User: The surface a binder covers here is a greasy patch with a polar rim, on a carrier domain-containing protein. The binder is a nanobody, and both chains are numbered sequentially.
The target sequence is: MTATWQDVRAWILRRNPELTEDDVDPETDIFESRIVDSLQFVELVLHIEELRGEMMEFTSVDLSAFRTLKDIEKNFLSV
The starting nanobody, our first reference, is: DVQLVESGGGLVQPGGSLRLSCAASESIAGVEFMAWYRQGPGEQRELVAVIENSGTANYADSVKGRFTISRDNAKNMVYLLMSNLRPEDTAVYYCNRGTSSPWGQGTQVTVSS
What does it sit on?

Expert: Helix residues F31, S38, L39, F41, V42, V45 and L46 of the target form most of the floor, with E49 at one end. The loop from M55 to L63 lines the edge. On the binder, F33 reaches F31, S38, F41, V42 and L63, while L47 and V50 rest on L39 and V42. N58 hydrogen-bonds to S38. Every structure and every verdict on binding here is computed; none comes from an experiment.

User: The first design swaps E52→R, N58→H and T99→R. In the reference, E52 touches the target's F31 and S38, N58 touches D37 and L39 and hydrogen-bonds to S38, and T99 lies on V45 and L46. Does this render the binder less effective, by prediction?

Expert: Yes, far less effective as predicted, so the reference stays. The model finds no placement it trusts, so there are no new contacts to read. R99 would bring a charge to greasy V45 and L46, which may contribute, but the three swaps can't be separated.

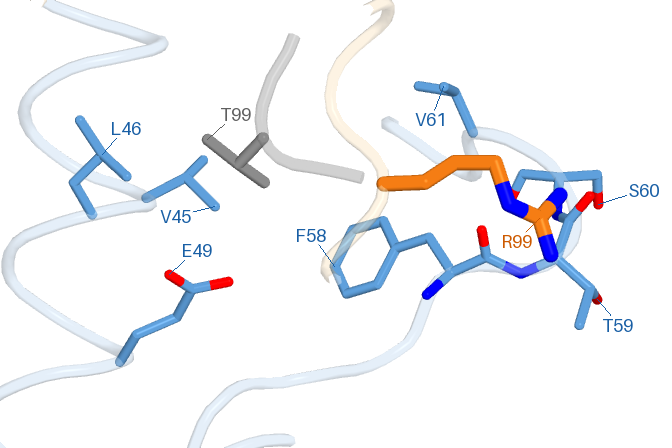
T99→R laid onto the earlier pose, with the old side chain gray, the new one orange and target residues including V45, L46 and E49 blue. The close-ups each come from a single predicted structure, whose polar contacts are dashed; some don't hold up in repeat predictions, and the text doesn't count them.

User: Next, V50→N with T99→R. V50 touches the target's S38, L39 and V42; T99 is again on V45 and L46. Does the variant retain, exceed or fall short of the reference's predicted binding?

Expert: It falls far short in the prediction, and the reference is unchanged. Again no reliable placement emerges. Both swaps set polar or charged groups against largely greasy neighbors, a likely reason, though neither is tested alone.

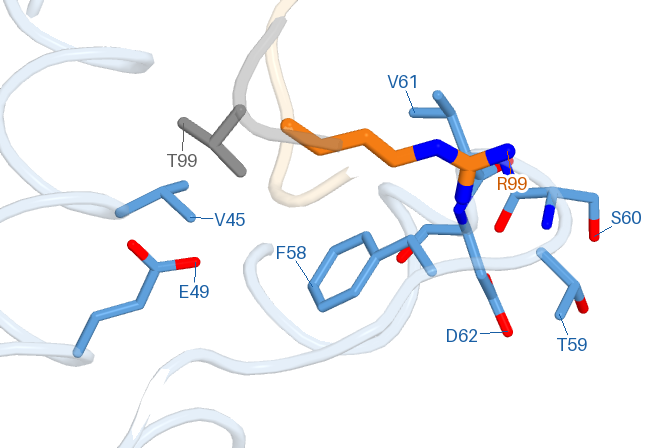
T99→R laid onto the earlier pose, near V45, E49 and F58 of the target.

User: I only have budget for variants predicted to improve binding. Does N58→L alone qualify? N58 has its contacts with D37 and L39 and its hydrogen bond to the target's S38.

Expert: It doesn't; predicted binding goes down, and the reference stands. L58 still touches D37 and L39 but loses the bond to S38. Elsewhere Y37 gains V42, E52 gains a hydrogen bond to S38, and T99 gains F66. Those gains don't make up the difference, probably because a greasy side chain can't replace N58's polar link.

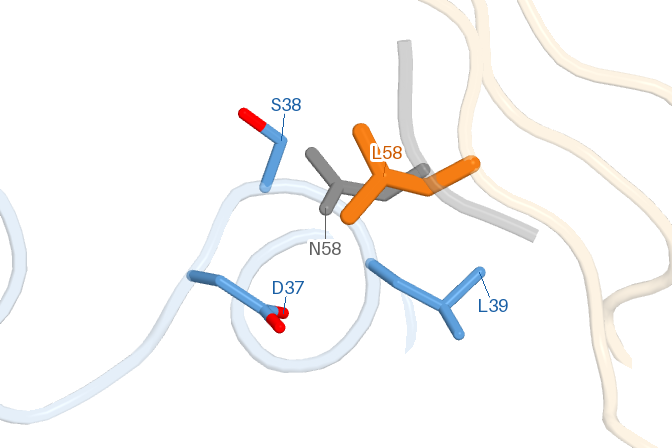
N58→L beside D37, S38 and L39 of the target.

User: Now E32→V, V50→Y and Y59→L together. E32 touches the target's L63, V50 sits on S38, L39 and V42, and Y59 only grazes L39. How does predicted affinity change?

Expert: Predicted affinity falls sharply, so the reference holds. The model can't place this variant with confidence. Y50 is much larger than the valine it replaces and may crowd the helix, but the blame can't be assigned among three swaps.

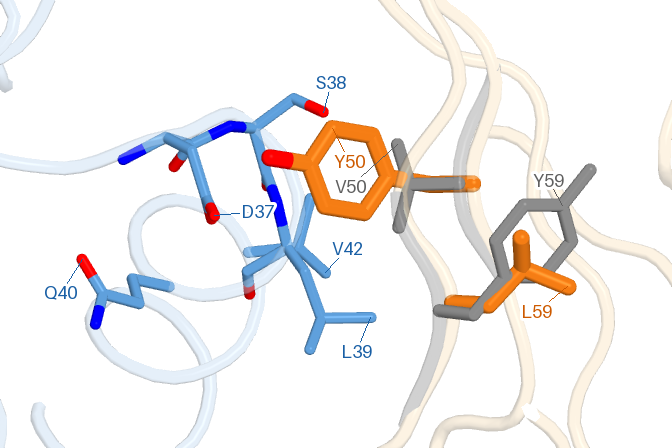
V50→Y and Y59→L laid onto the earlier pose, near S38, L39 and V42 of the target.

User: Take Y59→E alone, at that same light contact with the target's L39. Is the binder predicted to be less effective?

Expert: No; about equally effective by prediction, so the reference is kept. E59 grazes L39 just as Y59 did. A side chain that contributes little contact probably has little to lose.

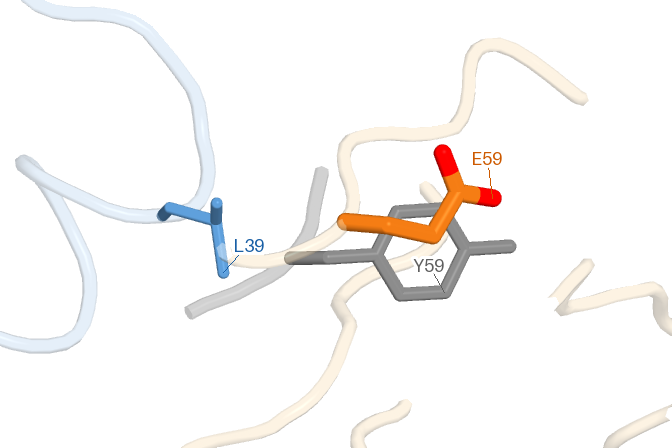
Y59→E near L39 of the target.

User: The next design combines E32→I, T99→R and S101→Y. E32 touches the target's L63, T99 covers V45 and L46, and S101 just brushes E57 and F58. Does it retain, exceed or fall short of the reference's predicted binding?

Expert: It falls far short in the prediction, and the reference remains. No dependable pose appears. R99 again offers a charge to a greasy spot, a possible cause, but this design says nothing certain about I32 or Y101 individually.

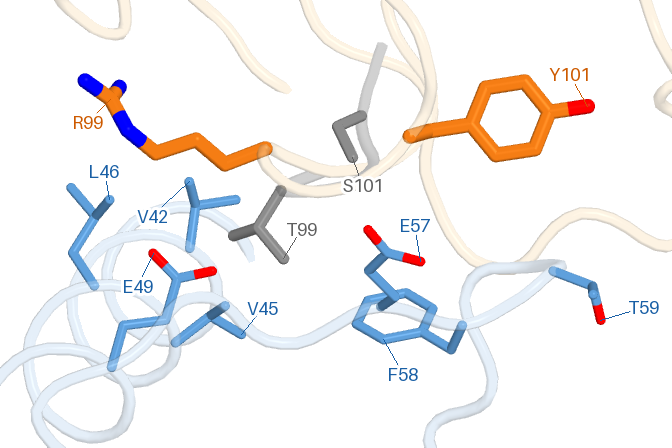
T99→R and S101→Y near V45, L46, E57 and F58 of the target.

User: Does F33→L with T99→V qualify for a budget reserved for predicted gains? F33 spans the target's F31, S38, F41, V42 and L63; T99 touches V45 and L46.

Expert: It qualifies; predicted binding goes up, and both swaps carry into the new reference. L33 keeps only F41 and L63, V99 keeps V45 and L46, and N58 loses L39. The contact list shrinks, so it doesn't explain the gain. Valine is greasier than threonine and may suit V45 and L46 better, but the two swaps share the credit.

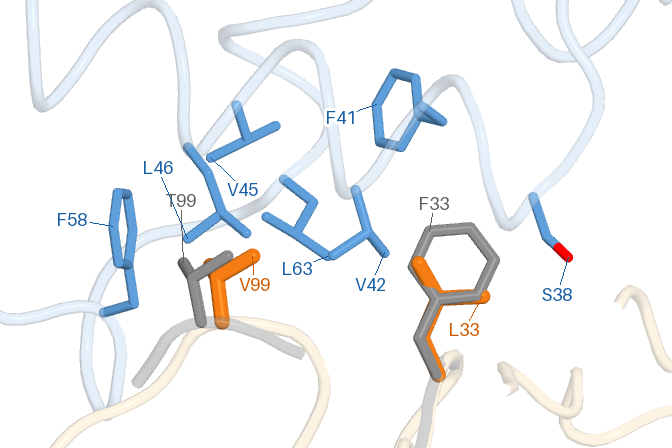
F33→L and T99→V near F41, V45, L46 and L63 of the target.

User: From that reference, try V50→H, V99→F and S101→N. V50 sits on the target's S38, L39 and V42, V99 on V45 and L46, and S101 lightly touches M55. What happens to predicted affinity?

Expert: Predicted affinity drops steeply; the reference doesn't move. The model gives no placement worth trusting. H50 is more polar than valine and F99 much bulkier, so either could fit poorly, but the design doesn't say which matters.

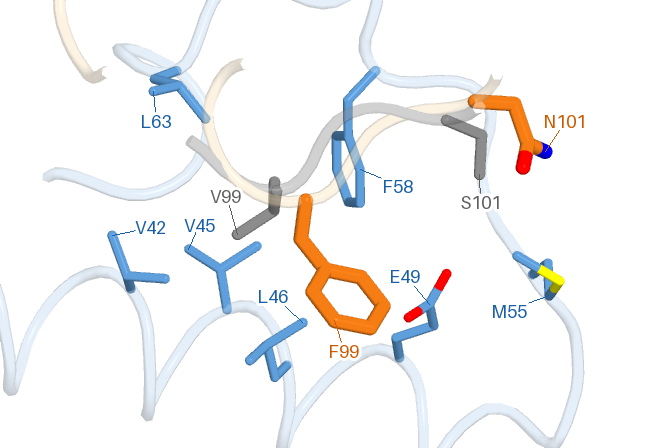
V99→F and S101→N laid onto the earlier pose, near V45, L46, M55 and F58 of the target.

User: Then S101→I alone, replacing that light touch on the target's M55. Is this binder predicted to be less effective?

Expert: No, more effective by prediction, and I101 joins the reference. I101 now touches E57 and T59, and its backbone forms a hydrogen bond with the backbone of F58. A larger, greasier side chain probably gets more out of this edge than serine's small one.

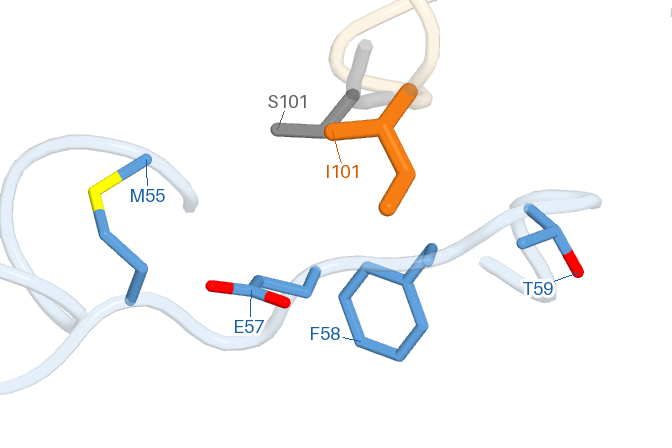
S101→I near M55, E57, F58 and T59 of the target.

User: Next come E32→I, G98→V and I101→Y. E32 now only grazes the target's F31 and G98 only grazes V42, while I101 has its contacts with E57 and T59 and the backbone bond with F58. Where does predicted binding land against the reference?

Expert: It far exceeds the reference in the prediction, and all three swaps are adopted. I32 touches L63 and pairs backbone to backbone with S60. V98 reaches V42, V45 and F58. Y101 hydrogen-bonds to E49, touches M55, and makes a backbone hydrogen bond to E57. L33 gains S60, including a backbone hydrogen bond, but loses L63; Y37 gains L46 as V99 loses it. The added greasy contact at 98 and tyrosine's mixed character at 101 may both help, but the gain belongs to the set.

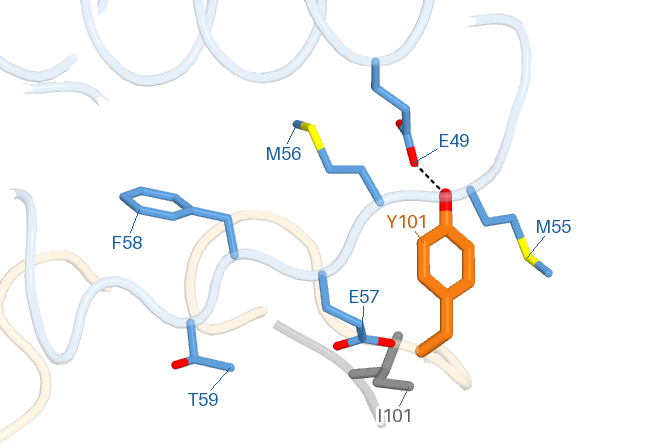
I101→Y near E49, M55, E57 and F58 of the target.

User: Would S100→F with Y101→S earn a place in a budget for predicted improvements? S100 hydrogen-bonds to the target's E57; Y101 holds E49, M55 and E57.

Expert: It doesn't; predicted binding goes down by a wide margin, so the reference stays. F100 finds V61, D62, L63 and F66, but S101 has no lasting contact and the whole pose moves. L33 regains L63, while I32 and L33 lose S60. Serine is probably too small to do tyrosine's work, though F100 could also be driving the shift.

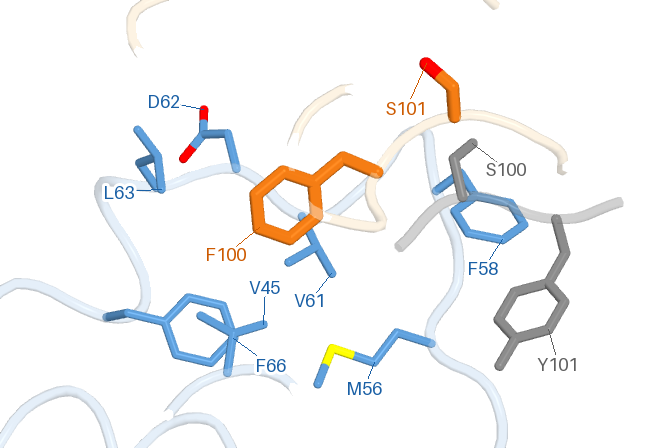
S100→F and Y101→S near V61, L63 and F66 of the target.

User: Consider N58→E alone, where N58 touches the target's D37 and L39 and bonds to S38. How does predicted affinity respond?

Expert: Predicted affinity falls heavily, and the reference is retained. E58 still touches D37 and L39, but the S38 bond is gone. I32 loses its bond with S60, and R97 its contact with T59. The likely reason is repulsion, since E58 and D37 both carry negative charge.

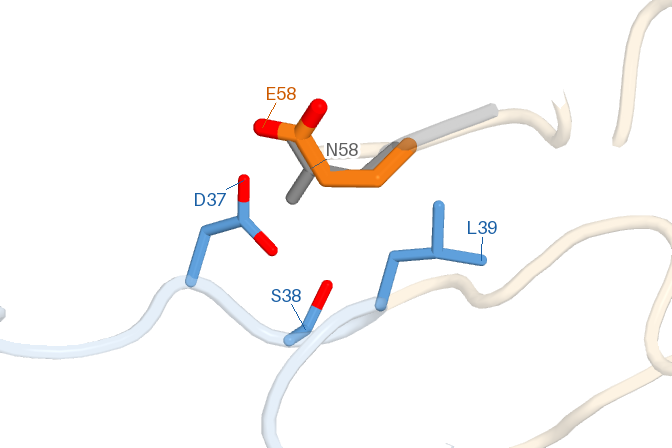
N58→E beside D37, S38 and L39 of the target.

User: Now V98→G, V99→T and Y101→R. V98 covers the target's V42, V45 and F58, V99 pairs backbone to backbone with F58, and Y101 holds E49, M55 and E57. Is the binder predicted to be less effective?

Expert: Yes, far less effective by prediction; the reference survives. G98 only grazes V42, T99 touches F58 without the backbone bond, and R101 keeps M55 alone. I32 and L33 also lose S60. Glycine has no side chain to cover the greasy patch, a probable part of a shared loss.

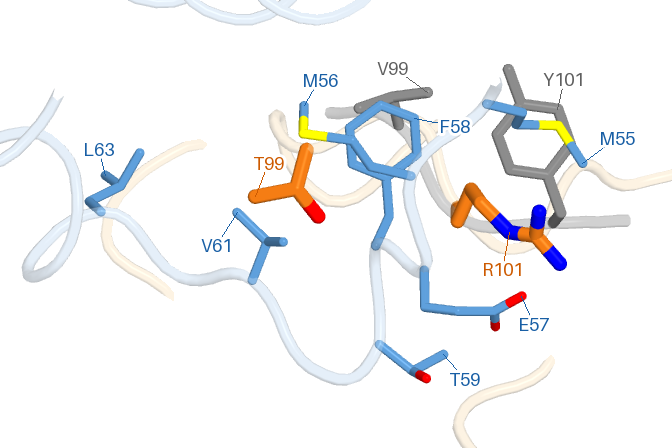
V99→T and Y101→R near M55, E57, F58 and T59 of the target.

User: How about L33→Y with R97→V? L33 touches the target's F41 and S60 and makes a backbone hydrogen bond to S60; R97 touches T59 and also makes a backbone hydrogen bond to S60. Does predicted binding hold, rise or fall short?

Expert: It falls far short of the reference, as predicted, and nothing carries over. Y33 reaches F31, S38, F41 and V42, and V99 gains L46. V97 keeps T59, but the backbone bonds to S60 from positions 32, 33 and 97 all vanish, along with Y37's contact with L46 and E52's with F31. Tyrosine's extra bulk may disturb the neighboring loops, though R97→V is equally a suspect.

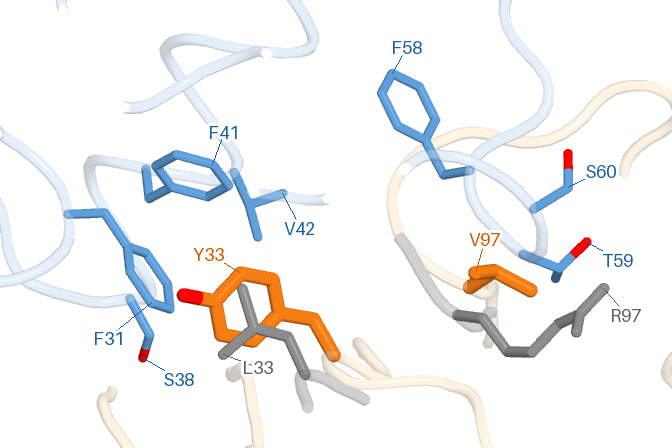
L33→Y and R97→V near F31, F41, T59 and S60 of the target.

User: Would R97→S by itself qualify as a predicted improvement? R97 has the same hold on the target's T59 and S60.

Expert: It doesn't; predicted binding goes down, and by a lot. The reference stays. S97 keeps no stable contact, and I32 and L33 lose S60 too, while L33 picks up L63. Serine is probably too short to replace arginine's reach to T59.

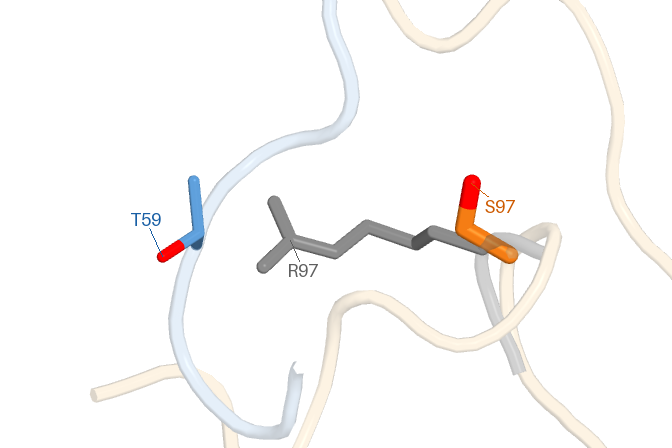
R97→S near T59 of the target.

User: Y101→N is also a lone swap, at the residue that holds the target's E49, M55 and E57. What becomes of predicted affinity?

Expert: Predicted affinity falls far, leaving the reference in place. N101 merely grazes F58, and the pose shifts. L33 gains L63, but I32 and L33 lose S60. Asparagine is polar yet lacks tyrosine's size and aromatic ring, which likely explains the missing contacts.

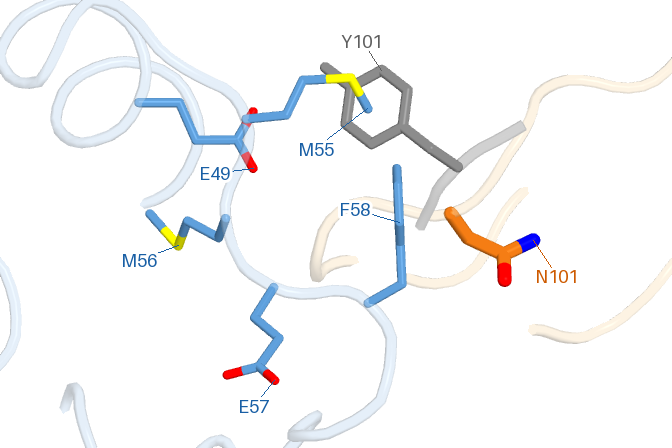
Y101→N near E49, M55, E57 and F58 of the target.

User: Next, I32→T with N58→K. I32 touches the target's L63 and pairs with S60's backbone; N58 touches D37 and L39 and bonds to S38. Is this predicted to be a less effective binder?

Expert: Yes, much less effective in the prediction, so the reference is untouched. T32 keeps L63 but not S60; K58 keeps D37 and L39 but not the S38 bond. The pose shifts: Y37 gains V42, V98 gains L63 and V99 gains V61, while L33 loses S60 and R97 loses T59. Even a charge opposite to D37's doesn't rescue the pair, perhaps because the S38 link is missing.

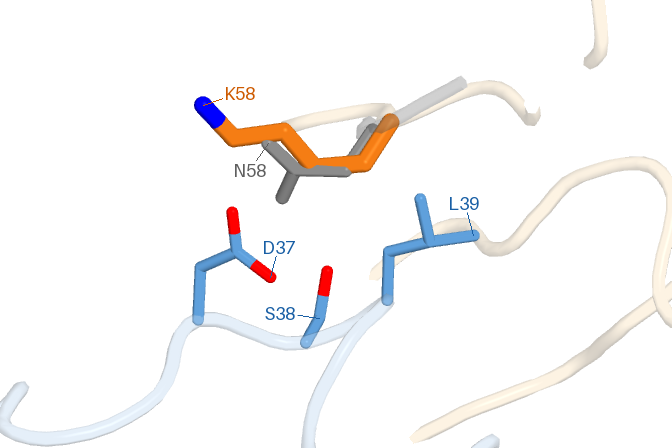
N58→K beside D37, S38 and L39 of the target.

User: Then G30→A and V99→K. G30 grazes the target's S60 and V61, and V99 has its backbone pairing with F58. Does the variant match, beat or trail the reference in predicted binding?

Expert: It trails, by a plain margin in the prediction, and the reference stays. A30 grazes only V61. K99 keeps the F58 pairing, touches L46 and E49, and forms a salt bridge with E49. Y37 loses L46 and S100 loses its bond to E57. Those losses may outweigh the new salt bridge, but the contacts don't settle it.

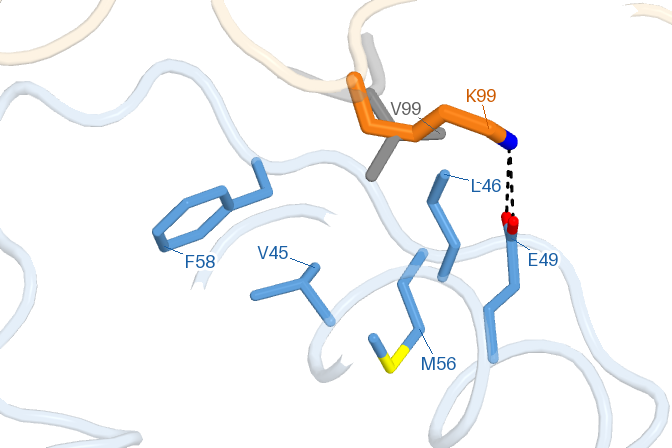
V99→K near V45, L46, E49 and F58 of the target.

User: Last, does L33→V with E52→D and S100→Q qualify on predicted gain? L33 holds the target's F41 and S60, E52 touches F31 and S38 and forms a salt bridge with R34, and S100 bonds to E57.

Expert: It doesn't; predicted binding goes down severely, and the reference is final. No trustworthy placement results. V33 and D52 are both shorter than what they replace and may not reach as well, but the three swaps remain entangled.

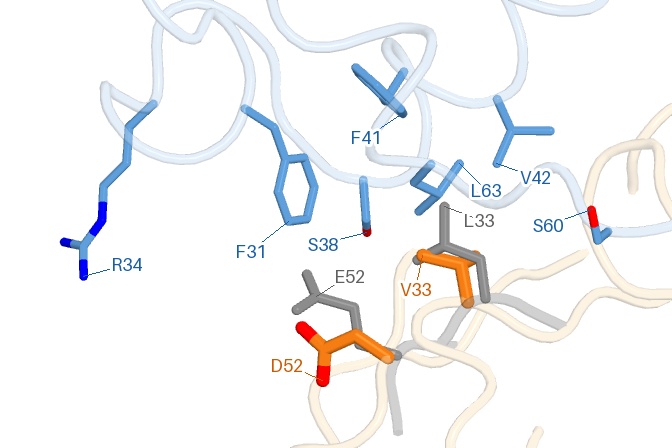
L33→V and E52→D near F31, R34, F41 and S60 of the target.

User: So which design ends up best?

Expert: The one carrying E32→I, F33→L, G98→V, T99→V and S101→Y, predicted to bind far better than the start.
Its sequence is: DVQLVESGGGLVQPGGSLRLSCAASESIAGVILMAWYRQGPGEQRELVAVIENSGTANYADSVKGRFTISRDNAKNMVYLLMSNLRPEDTAVYYCNRVVSYPWGQGTQVTVSS

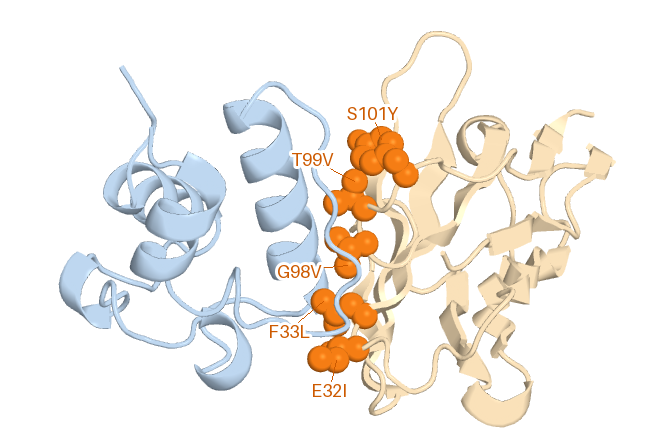
The whole final complex, with the target pale blue, the binder pale orange and the side chains that differ from the start shown as orange spheres.

User: What does this target want from a binder?

Expert: The predictions favor a greasy center with specific polar contacts around it. The clearest evidence comes from lone swaps. Position 58 favors N, which bonds to S38: L is worse, and E, beside D37, far worse. Position 97 favors R over S, for its reach to T59. Position 101 favors a large side chain: I improves on S, and in the final setting Y, which meets E49, M55 and E57, far surpasses N. Position 59 tolerates Y or E.

Other lessons come from combined swaps and are less certain. V50 fits against L39 and V42, and every design replacing it with N, Y or H fares far worse. I32, L33, V98 and V99 arrive in designs that improve, which suggests modest greasy side chains facing F41, V42, V45, F58 and L63. E52 is worth keeping for R34, and S100 for E57.

What the predictions advise against is arginine at 99, like charge beside D37, and small replacements at 97 or 101. They also caution that a new contact, even a salt bridge to E49, needn't repay the loss of the bonds along E57 to S60.